# Nanobody design against Spiroplasma RsmD

The target was RsmD from an unclassified Spiroplasma, a methyltransferase that modifies a guanine in 16S ribosomal RNA. The binder was a nanobody (VHH).

Target sequence: MKIIAGKYYKKNLISQQSTTTRPILSRIRENLFNVLNNYFYYENKVALDLFAGSGSIGLEALSRNISYCYFNDYDSQALEYLKKNIVNLKVADHNYMITNLSYLVCLKFLVSNNIKIDLVFINPPYKEISYYYETIKYLLAQNIVNNYGIIMLESNIALDINYEHLELLTMKKYGKIFLYFYRYTMERK

Starting nanobody: DVQLVESGGGLVQPGGSLRLSCAASGRTLSRYNTGWFRQAPGKAREFVVAILWDGKTIDAVSLEGRFTISRDNAKNTVYLQINSLRPEDTAVYYCASSKKPGPPIVMFEDEFDYWGQGTLVTVSS

Computed backbone of the complex, before any changes:
Amino acid sequence: MKIIAGKYYKKNLISQQSTTTRPILSRIRENLFNVLNNYFYYENKVALDLFAGSGSIGLEALSRNISYCYFNDYDSQALEYLKKNIVNLKVADHNYMITNLSYLVCLKFLVSNNIKIDLVFINPPYKEISYYYETIKYLLAQNIVNNYGIIMLESNIALDINYEHLELLTMKKYGKIFLYFYRYTMERK
Amino acid sequence: DVQLVESGGGLVQPGGSLRLSCAASGRTLSRYNTGWFRQAPGKAREFVVAILWDGKTIDAVSLEGRFTISRDNAKNTVYLQINSLRPEDTAVYYCASSKKPGPPIVMFEDEFDYWGQGTLVTVSS
């Protein structure tokens, strides 16, 4: 698996996956960022990869010049691959932070430190359906997302997310995978 | 030449409070991340809380708010305030300083270069 574009272009990424790398996973990441580019400019922005795994999504955002990325995962083994990927890509120390927390504890960490996010990736284990809804609820209740920030969700089922301050920009389906892109706004006008 | 000295441990009643100190020499703590870890008898050492070079804090042990970290830059000292002490808080508490200011991977022991000798906190039953 490789970085698709930007300053880390073609650098190899390692993961817990076996040697069988599915081309569709790389295509989904490419399509995710192709869609995102229609709605988002990376410069001077902060990302959150809340269920980071080996970091492929957040690292792609860093490659495309997002200024900072918070990576979190509950699985410490996944984070060992992320740490190796950070070293191999030579990601600058001032561009990221890694935590090994539950997703709610990570969100509380952001609140307690007055950290705001411009781009949120929500890609939990597909069977953990409640994580999608609980994350959105918490993000909105605690004002974690900056005005005009983007929330991207990746799932294998249709999600029913209908909140007053979230505008569905688009939904894309690639095989069994859904990518949802929402924009957060504080104001009505 | 980098030394971390913990102090403030002791025997305390349940519900009481303690303030642990970690004084540093040979390094300016405000340029690094400083963490507190603890090890209860017969258990693995676990991350408790950290304060980052830029002042952000991370709590890894429960969301109860009983553990508060702070830094006094003039004294080059980091503090751990523990309130509402419980018997399960009985442990040796270690202060640690990171390899460098980033990356802030403060929950993993191997990201820390320097460790204090530890201070024992005992909460009576």

Residues are numbered sequentially along each chain, without an antibody numbering scheme. The site on the target included a strand from Tyr96 to Thr99, loop residues Asn100, Leu101 and Ile115, and helical residues such as Leu79, Glu80, Lys83, Asp93, Phe109 and Asn113.

Every structure and binding effect here was computed rather than measured. Each round applied swaps to the nanobody that was the running best and compared the result with it.

## Round 1: Pro104 to Met

With Pro104 swapped to Met, the nanobody was predicted to bind worse. This CDR3 proline had rested against the target's Tyr96, whereas the variant could not be placed reliably. Methionine is longer and frees a backbone that proline restrains, and either change may have unsettled the loop. The starting design stayed.

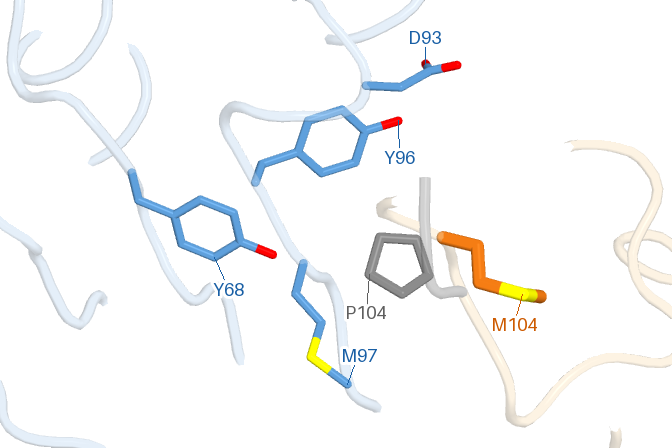
Pro104 to Met, laid onto the earlier pose near target Asp93, Tyr96 and Met97, with the old side chain gray, the new one orange and target residues blue. Dashes in these pictures mark polar contacts in a single prediction; the discussion ignores those that don't recur across predictions.

## Round 2: Ile58 to Ala, Ser98 to Asp, Pro103 to Gly, Glu111 to Ala

Following these four swaps, the nanobody was expected to bind less tightly. Ile58 in CDR2 had touched the target's Phe109. In CDR3, Pro103 had touched target Asp93, Glu111 had formed a salt bridge with target Lys83, and Ser98 had no lasting partner. The variant's binding mode was uncertain, no single swap could be blamed, and all were dropped.

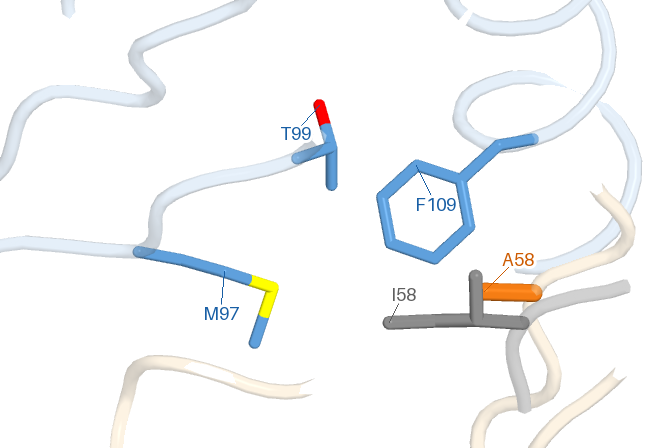
Ile58 to Ala, with target Met97, Thr99 and Phe109.

## Round 3: Asp113 to Gly

After the nanobody's Asp113 became Gly, predicted binding was greatly enhanced. Neither residue made steady contact with the target from this CDR3 position, so its contacts did not explain the gain. Removing a charge or loosening the backbone may have helped the loop settle. This became the running best.

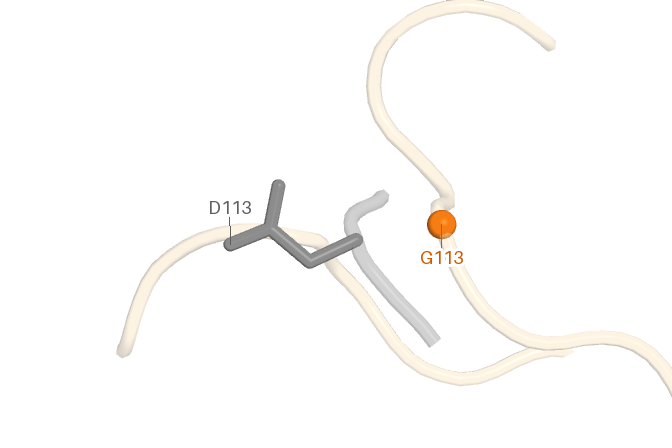
Asp113 to Gly, with no target residue close enough to be drawn.

## Round 4: Thr57 to Gly, Phe108 to Lys, Asp110 to Thr, Glu111 to Asn

The computed call on this set was strongly unfavorable. Thr57 in CDR2 had made a backbone hydrogen bond to target Asn113. In CDR3, Phe108 had lain against target Leu79, Lys83 and Asn100, Asp110 had paired with that lysine, and Glu111 had grazed it. No dependable complex emerged. Removing two acids while adding a positive charge plausibly suited Lys83 poorly, and the set was discarded.

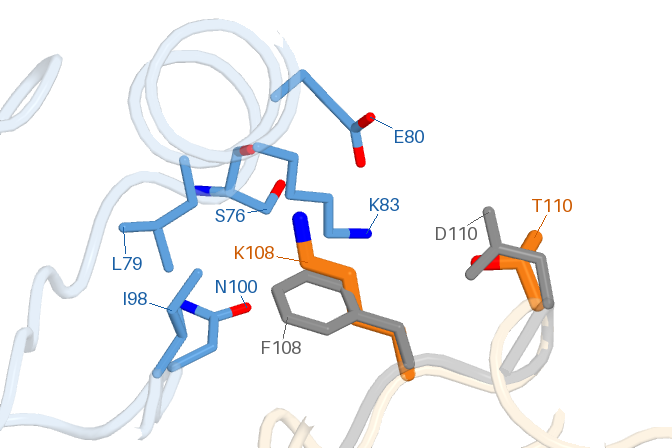
Phe108 to Lys and Asp110 to Thr, laid onto the earlier pose near target Leu79, Glu80, Lys83 and Asn100.

## Round 5: Pro104 to Phe

For Pro104 to Phe, the prediction was a large loss of affinity. In the running best, the proline both touched target Tyr96 and shared a backbone-to-backbone hydrogen bond with target Ile98. Phenylalanine, like methionine, left the placement uncertain, suggesting that loop shape mattered more here than extra hydrophobic surface. Proline was kept.

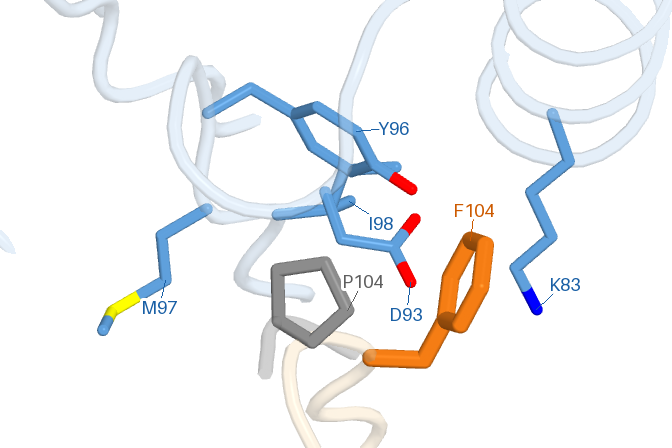
Pro104 to Phe, with target Asp93, Tyr96, Met97 and Ile98.

## Round 6: Ile58 to Ala

With Ile58 alone swapped to Ala, the nanobody was predicted to bind far worse. Isoleucine had spanned the target's Leu101 and Phe109, while alanine reached only Phe109. The nanobody's Lys56 and Val61 picked up contacts, but its Leu63 lost target Val105 and its Met107 lost target Asn100. A methyl group was probably too small for this hydrophobic patch, and isoleucine stayed.

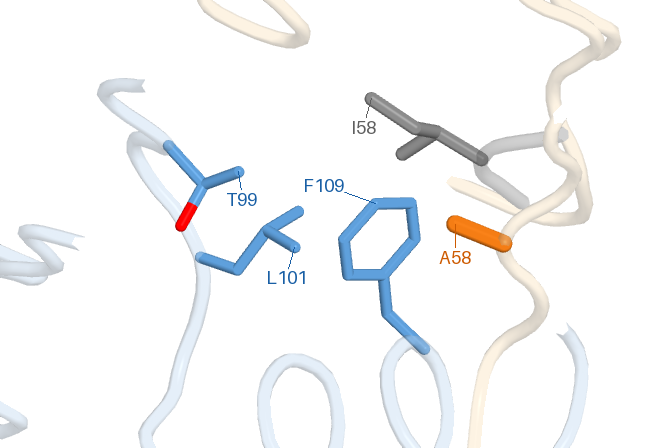
Ile58 to Ala, with target Thr99, Leu101 and Phe109.

## Round 7: Ile105 to Lys

Following Ile105 to Lys, the nanobody was expected to bind much less tightly. This CDR3 isoleucine had nestled against target Lys83 and Ile98, and the variant had no trustworthy pose. A positive charge was probably unwelcome between another lysine and a hydrophobic side chain. The swap was dropped.

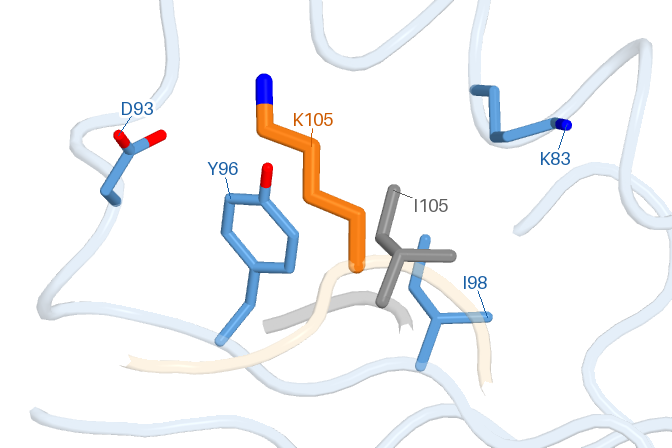
Ile105 to Lys, with target Lys83, Tyr96 and Ile98.

## Round 8: Gly102 to Arg, Ile105 to Val, Asp110 to Glu, Phe112 to Tyr

After these four CDR3 swaps, modelled binding was enhanced. The smaller Val105 kept target Ile98 but no longer touched Lys83 in this model. Glu110, like the aspartate, bridged to target Lys83 while sitting near the like-charged Glu80. Positions 102 and 112 had no steady contacts before or after, and Ile58 gained one with target Thr99. No swap could be credited alone, and all four entered the running best.

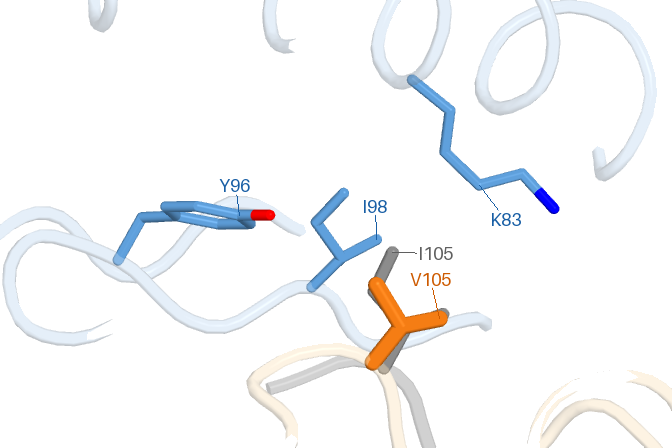
Ile105 to Val, with target Lys83, Tyr96 and Ile98.

## Round 9: Phe108 to Leu

The computed call on Phe108 to Leu was unfavorable. The ring had pressed against target Leu79 and Asn100, whereas leucine only brushed Lys83 and Asn100. Ile58 also lost its contact with target Thr99. Leucine seemed to lack the reach to cover this surface, so phenylalanine stayed.

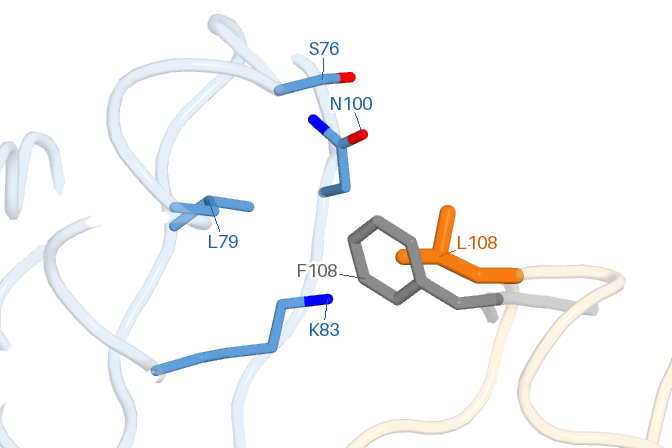
Phe108 to Leu, with target Leu79, Lys83 and Asn100.

## Round 10: Leu52 to Tyr, Lys100 to Ile, Val105 to Ile, Val106 to Pro

For this combination, the prediction was a large drop in affinity. Leu52 in CDR2 had met target Met97. In CDR3, Lys100 had formed a salt bridge with target Asp93, while Val105 lay against target Ile98 and Val106 skimmed it. The variant found no convincing placement. Isoleucine had been tolerated at 105 before, so the lost charge, bulkier tyrosine or new proline seemed likelier causes. None was carried forward.

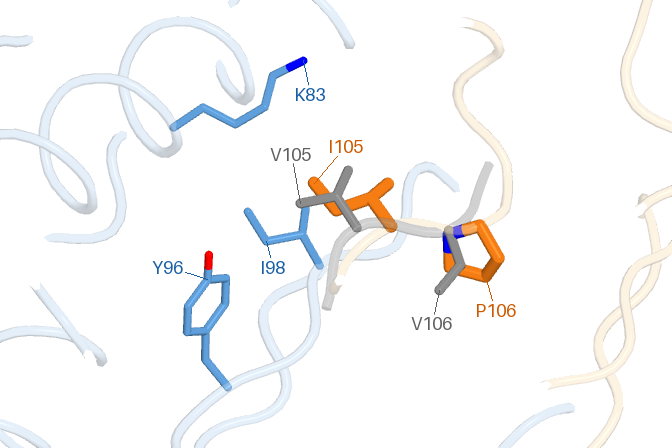
Val105 to Ile and Val106 to Pro, laid onto the earlier pose near target Lys83, Tyr96 and Ile98.

## Round 11: Thr57 to Asn

With Thr57 swapped to Asn, the nanobody was predicted to bind better. Both residues made a backbone hydrogen bond to target Asn113, but the framework residue Leu63 now gained one to target Lys108. The benefit may therefore have been indirect, through a small adjustment around CDR2. This became the running best.

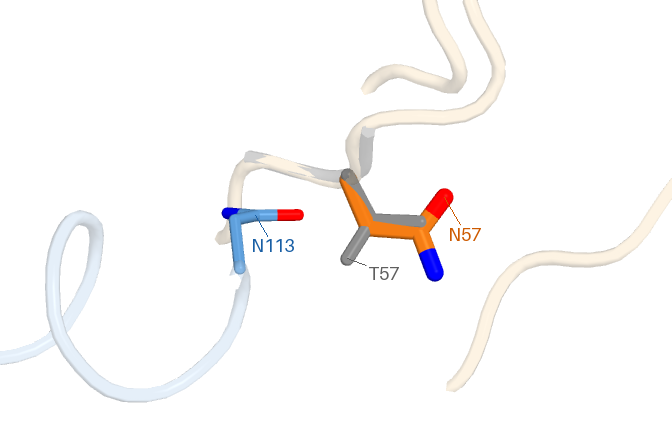
Thr57 to Asn, with target Asn113.

## Round 12: Leu52 to Met, Pro104 to Trp, Met107 to His, Phe108 to His

Following these swaps, the nanobody was expected to bind far less tightly. Met107 in CDR3 had covered target Thr99, Asn100 and Leu101, and the other three residues had also made packing contacts. The resulting complex was too uncertain to read. Two polar histidines and a bulky replacement for proline could each have contributed, and the set was dropped.

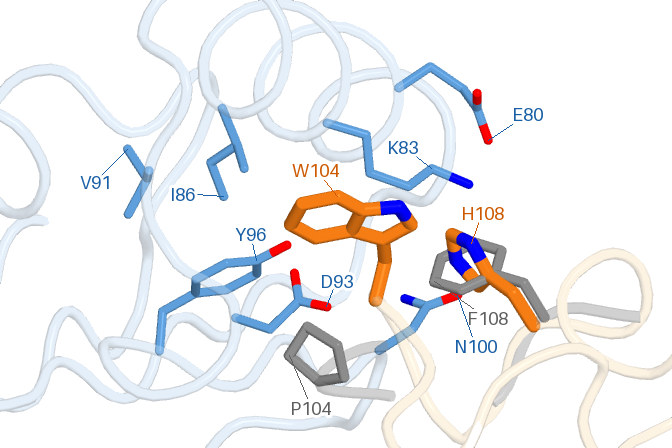
Pro104 to Trp and Phe108 to His, laid onto the earlier pose near target Lys83, Asp93, Tyr96 and Asn100.

## Round 13: Glu110 to Arg

After Glu110 became Arg, predicted binding was sharply reduced. The glutamate had bridged to target Lys83 despite lying close to Glu80. Arginine might in principle have paired with Glu80, but no reliable pose resulted, suggesting that complementing the lysine mattered more. Glutamate was retained.

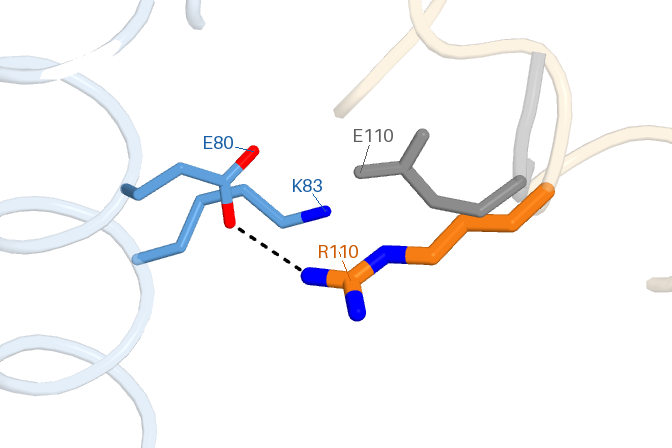
Glu110 to Arg, with target Glu80 and Lys83.

## Round 14: Phe108 to Trp

The computed call on Phe108 to Trp was unfavorable. Tryptophan kept target Leu79 and Asn100 and added Ile98, so the contacts alone did not explain the loss. Taken with the leucine result, this suggested a spot that fitted phenylalanine better than a smaller or larger side chain. The running best was unchanged.

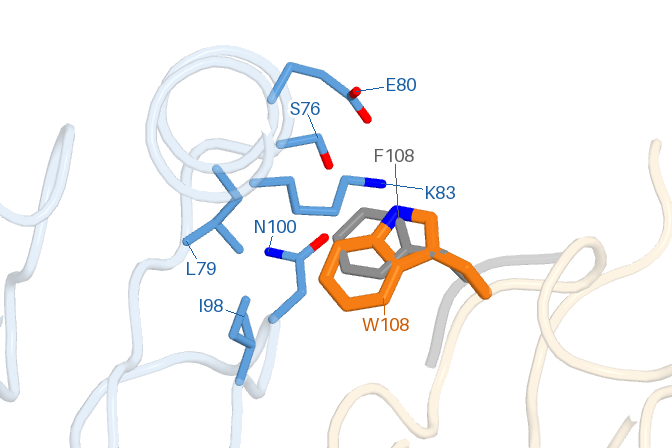
Phe108 to Trp, with target Leu79, Lys83, Ile98 and Asn100.

## Round 15: Leu52 to Val, Lys56 to Ser, Pro104 to Asn, Glu110 to Tyr

For these swaps, the prediction was a steep loss of affinity. Lys56 in CDR2 had lain along target Asn113 and Ile115. The set shortened both it and Leu52, replaced the proline and removed the acid facing target Lys83. The variant could not be positioned with confidence, the causes were inseparable, and nothing was kept.

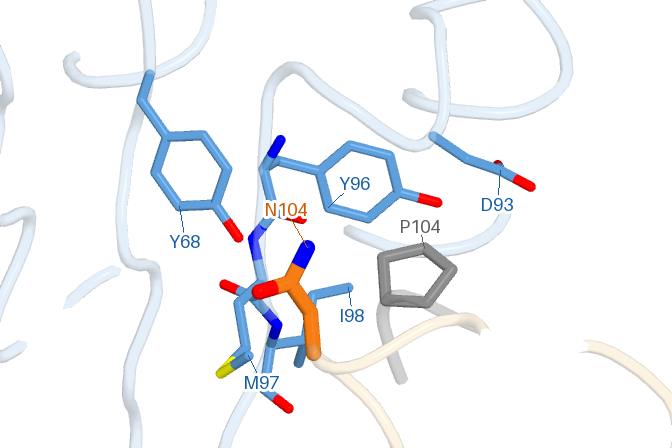
Pro104 to Asn, laid onto the earlier pose near target Asp93, Tyr96 and Ile98.

## Round 16: Pro104 to Val, Val105 to Arg, Phe108 to Thr, Glu110 to Met

With these swaps, the nanobody was predicted to bind much worse. Val105 had been touching target Lys83 and Ile98, so arginine echoed the lysine tried there earlier. The proline, the ring by target Leu79 and the acid by Lys83 went too. No clear binding mode remained, and the set was discarded without any one swap being implicated.

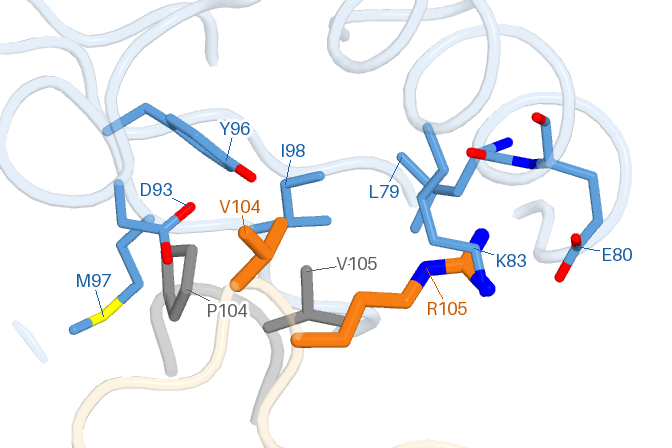
Pro104 to Val and Val105 to Arg, laid onto the earlier pose near target Lys83, Tyr96 and Ile98.

## Round 17: Lys56 to Tyr, Ile58 to Val, Pro104 to Phe, Val106 to Lys

Following this set, the nanobody was expected to bind much less tightly. It altered the CDR2 residues lying against target Ile115, Leu101 and Phe109, and put a charge where Val106 had skimmed target Ile98. The pose was again unresolved. Pro104 to Phe had been strongly unfavorable alone and may have sufficed, leaving the other swaps unjudged. The running best stood.

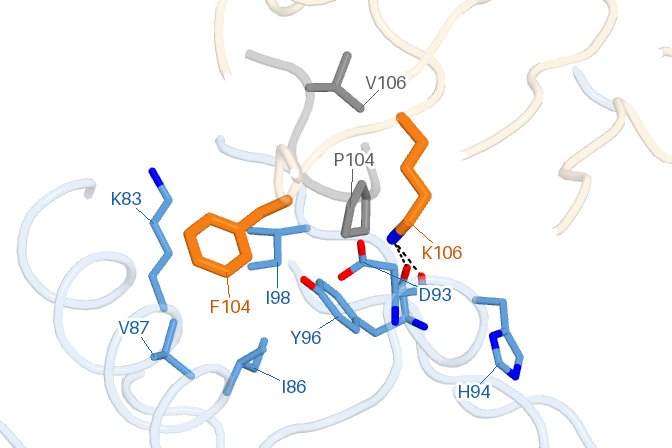
Pro104 to Phe and Val106 to Lys, with target Lys83, Asp93, Tyr96 and Ile98.

## The resulting design

The best design overall came from round 11. It carried Thr57 to Asn, Gly102 to Arg, Ile105 to Val, Asp110 to Glu, Phe112 to Tyr and Asp113 to Gly. It was predicted to bind far better than the start, with a confidently modelled interface.

Final nanobody: DVQLVESGGGLVQPGGSLRLSCAASGRTLSRYNTGWFRQAPGKAREFVVAILWDGKNIDAVSLEGRFTISRDNAKNTVYLQINSLRPEDTAVYYCASSKKPRPPVVMFEEEYGYWGQGTLVTVSS

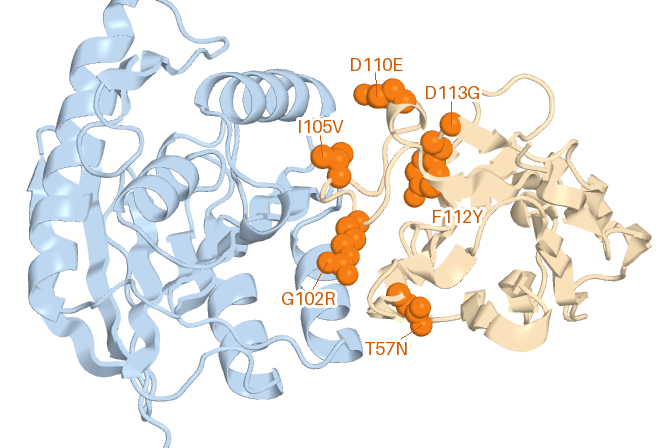
The whole final complex, with the target pale blue, the nanobody pale orange and side chains that differ from the start as orange spheres.

## What the target wanted from a binder

In CDR3, the predictions favored proline at 104 against target Tyr96, a hydrophobic valine or isoleucine at 105 against target Ile98, phenylalanine at 108 against target Leu79, and an acid at 110 facing target Lys83. Glycine was much preferred to aspartate at 113, despite making no steady contact. The nanobody's Lys100 paired with target Asp93 and its Met107 covered target Thr99 to Leu101, though neither was tested alone.

In CDR2, the predictions favored a substantial hydrophobic side chain at 58, where isoleucine spanned target Leu101 and Phe109, and asparagine at 57 beside target Asn113. Leu52, Lys56 and framework Leu63 completed the interface.

The predictions argued against replacing Pro104, shrinking Ile58 to alanine, making Phe108 smaller or larger, and placing a positive charge at 105 or 110, next to the target's Lys83.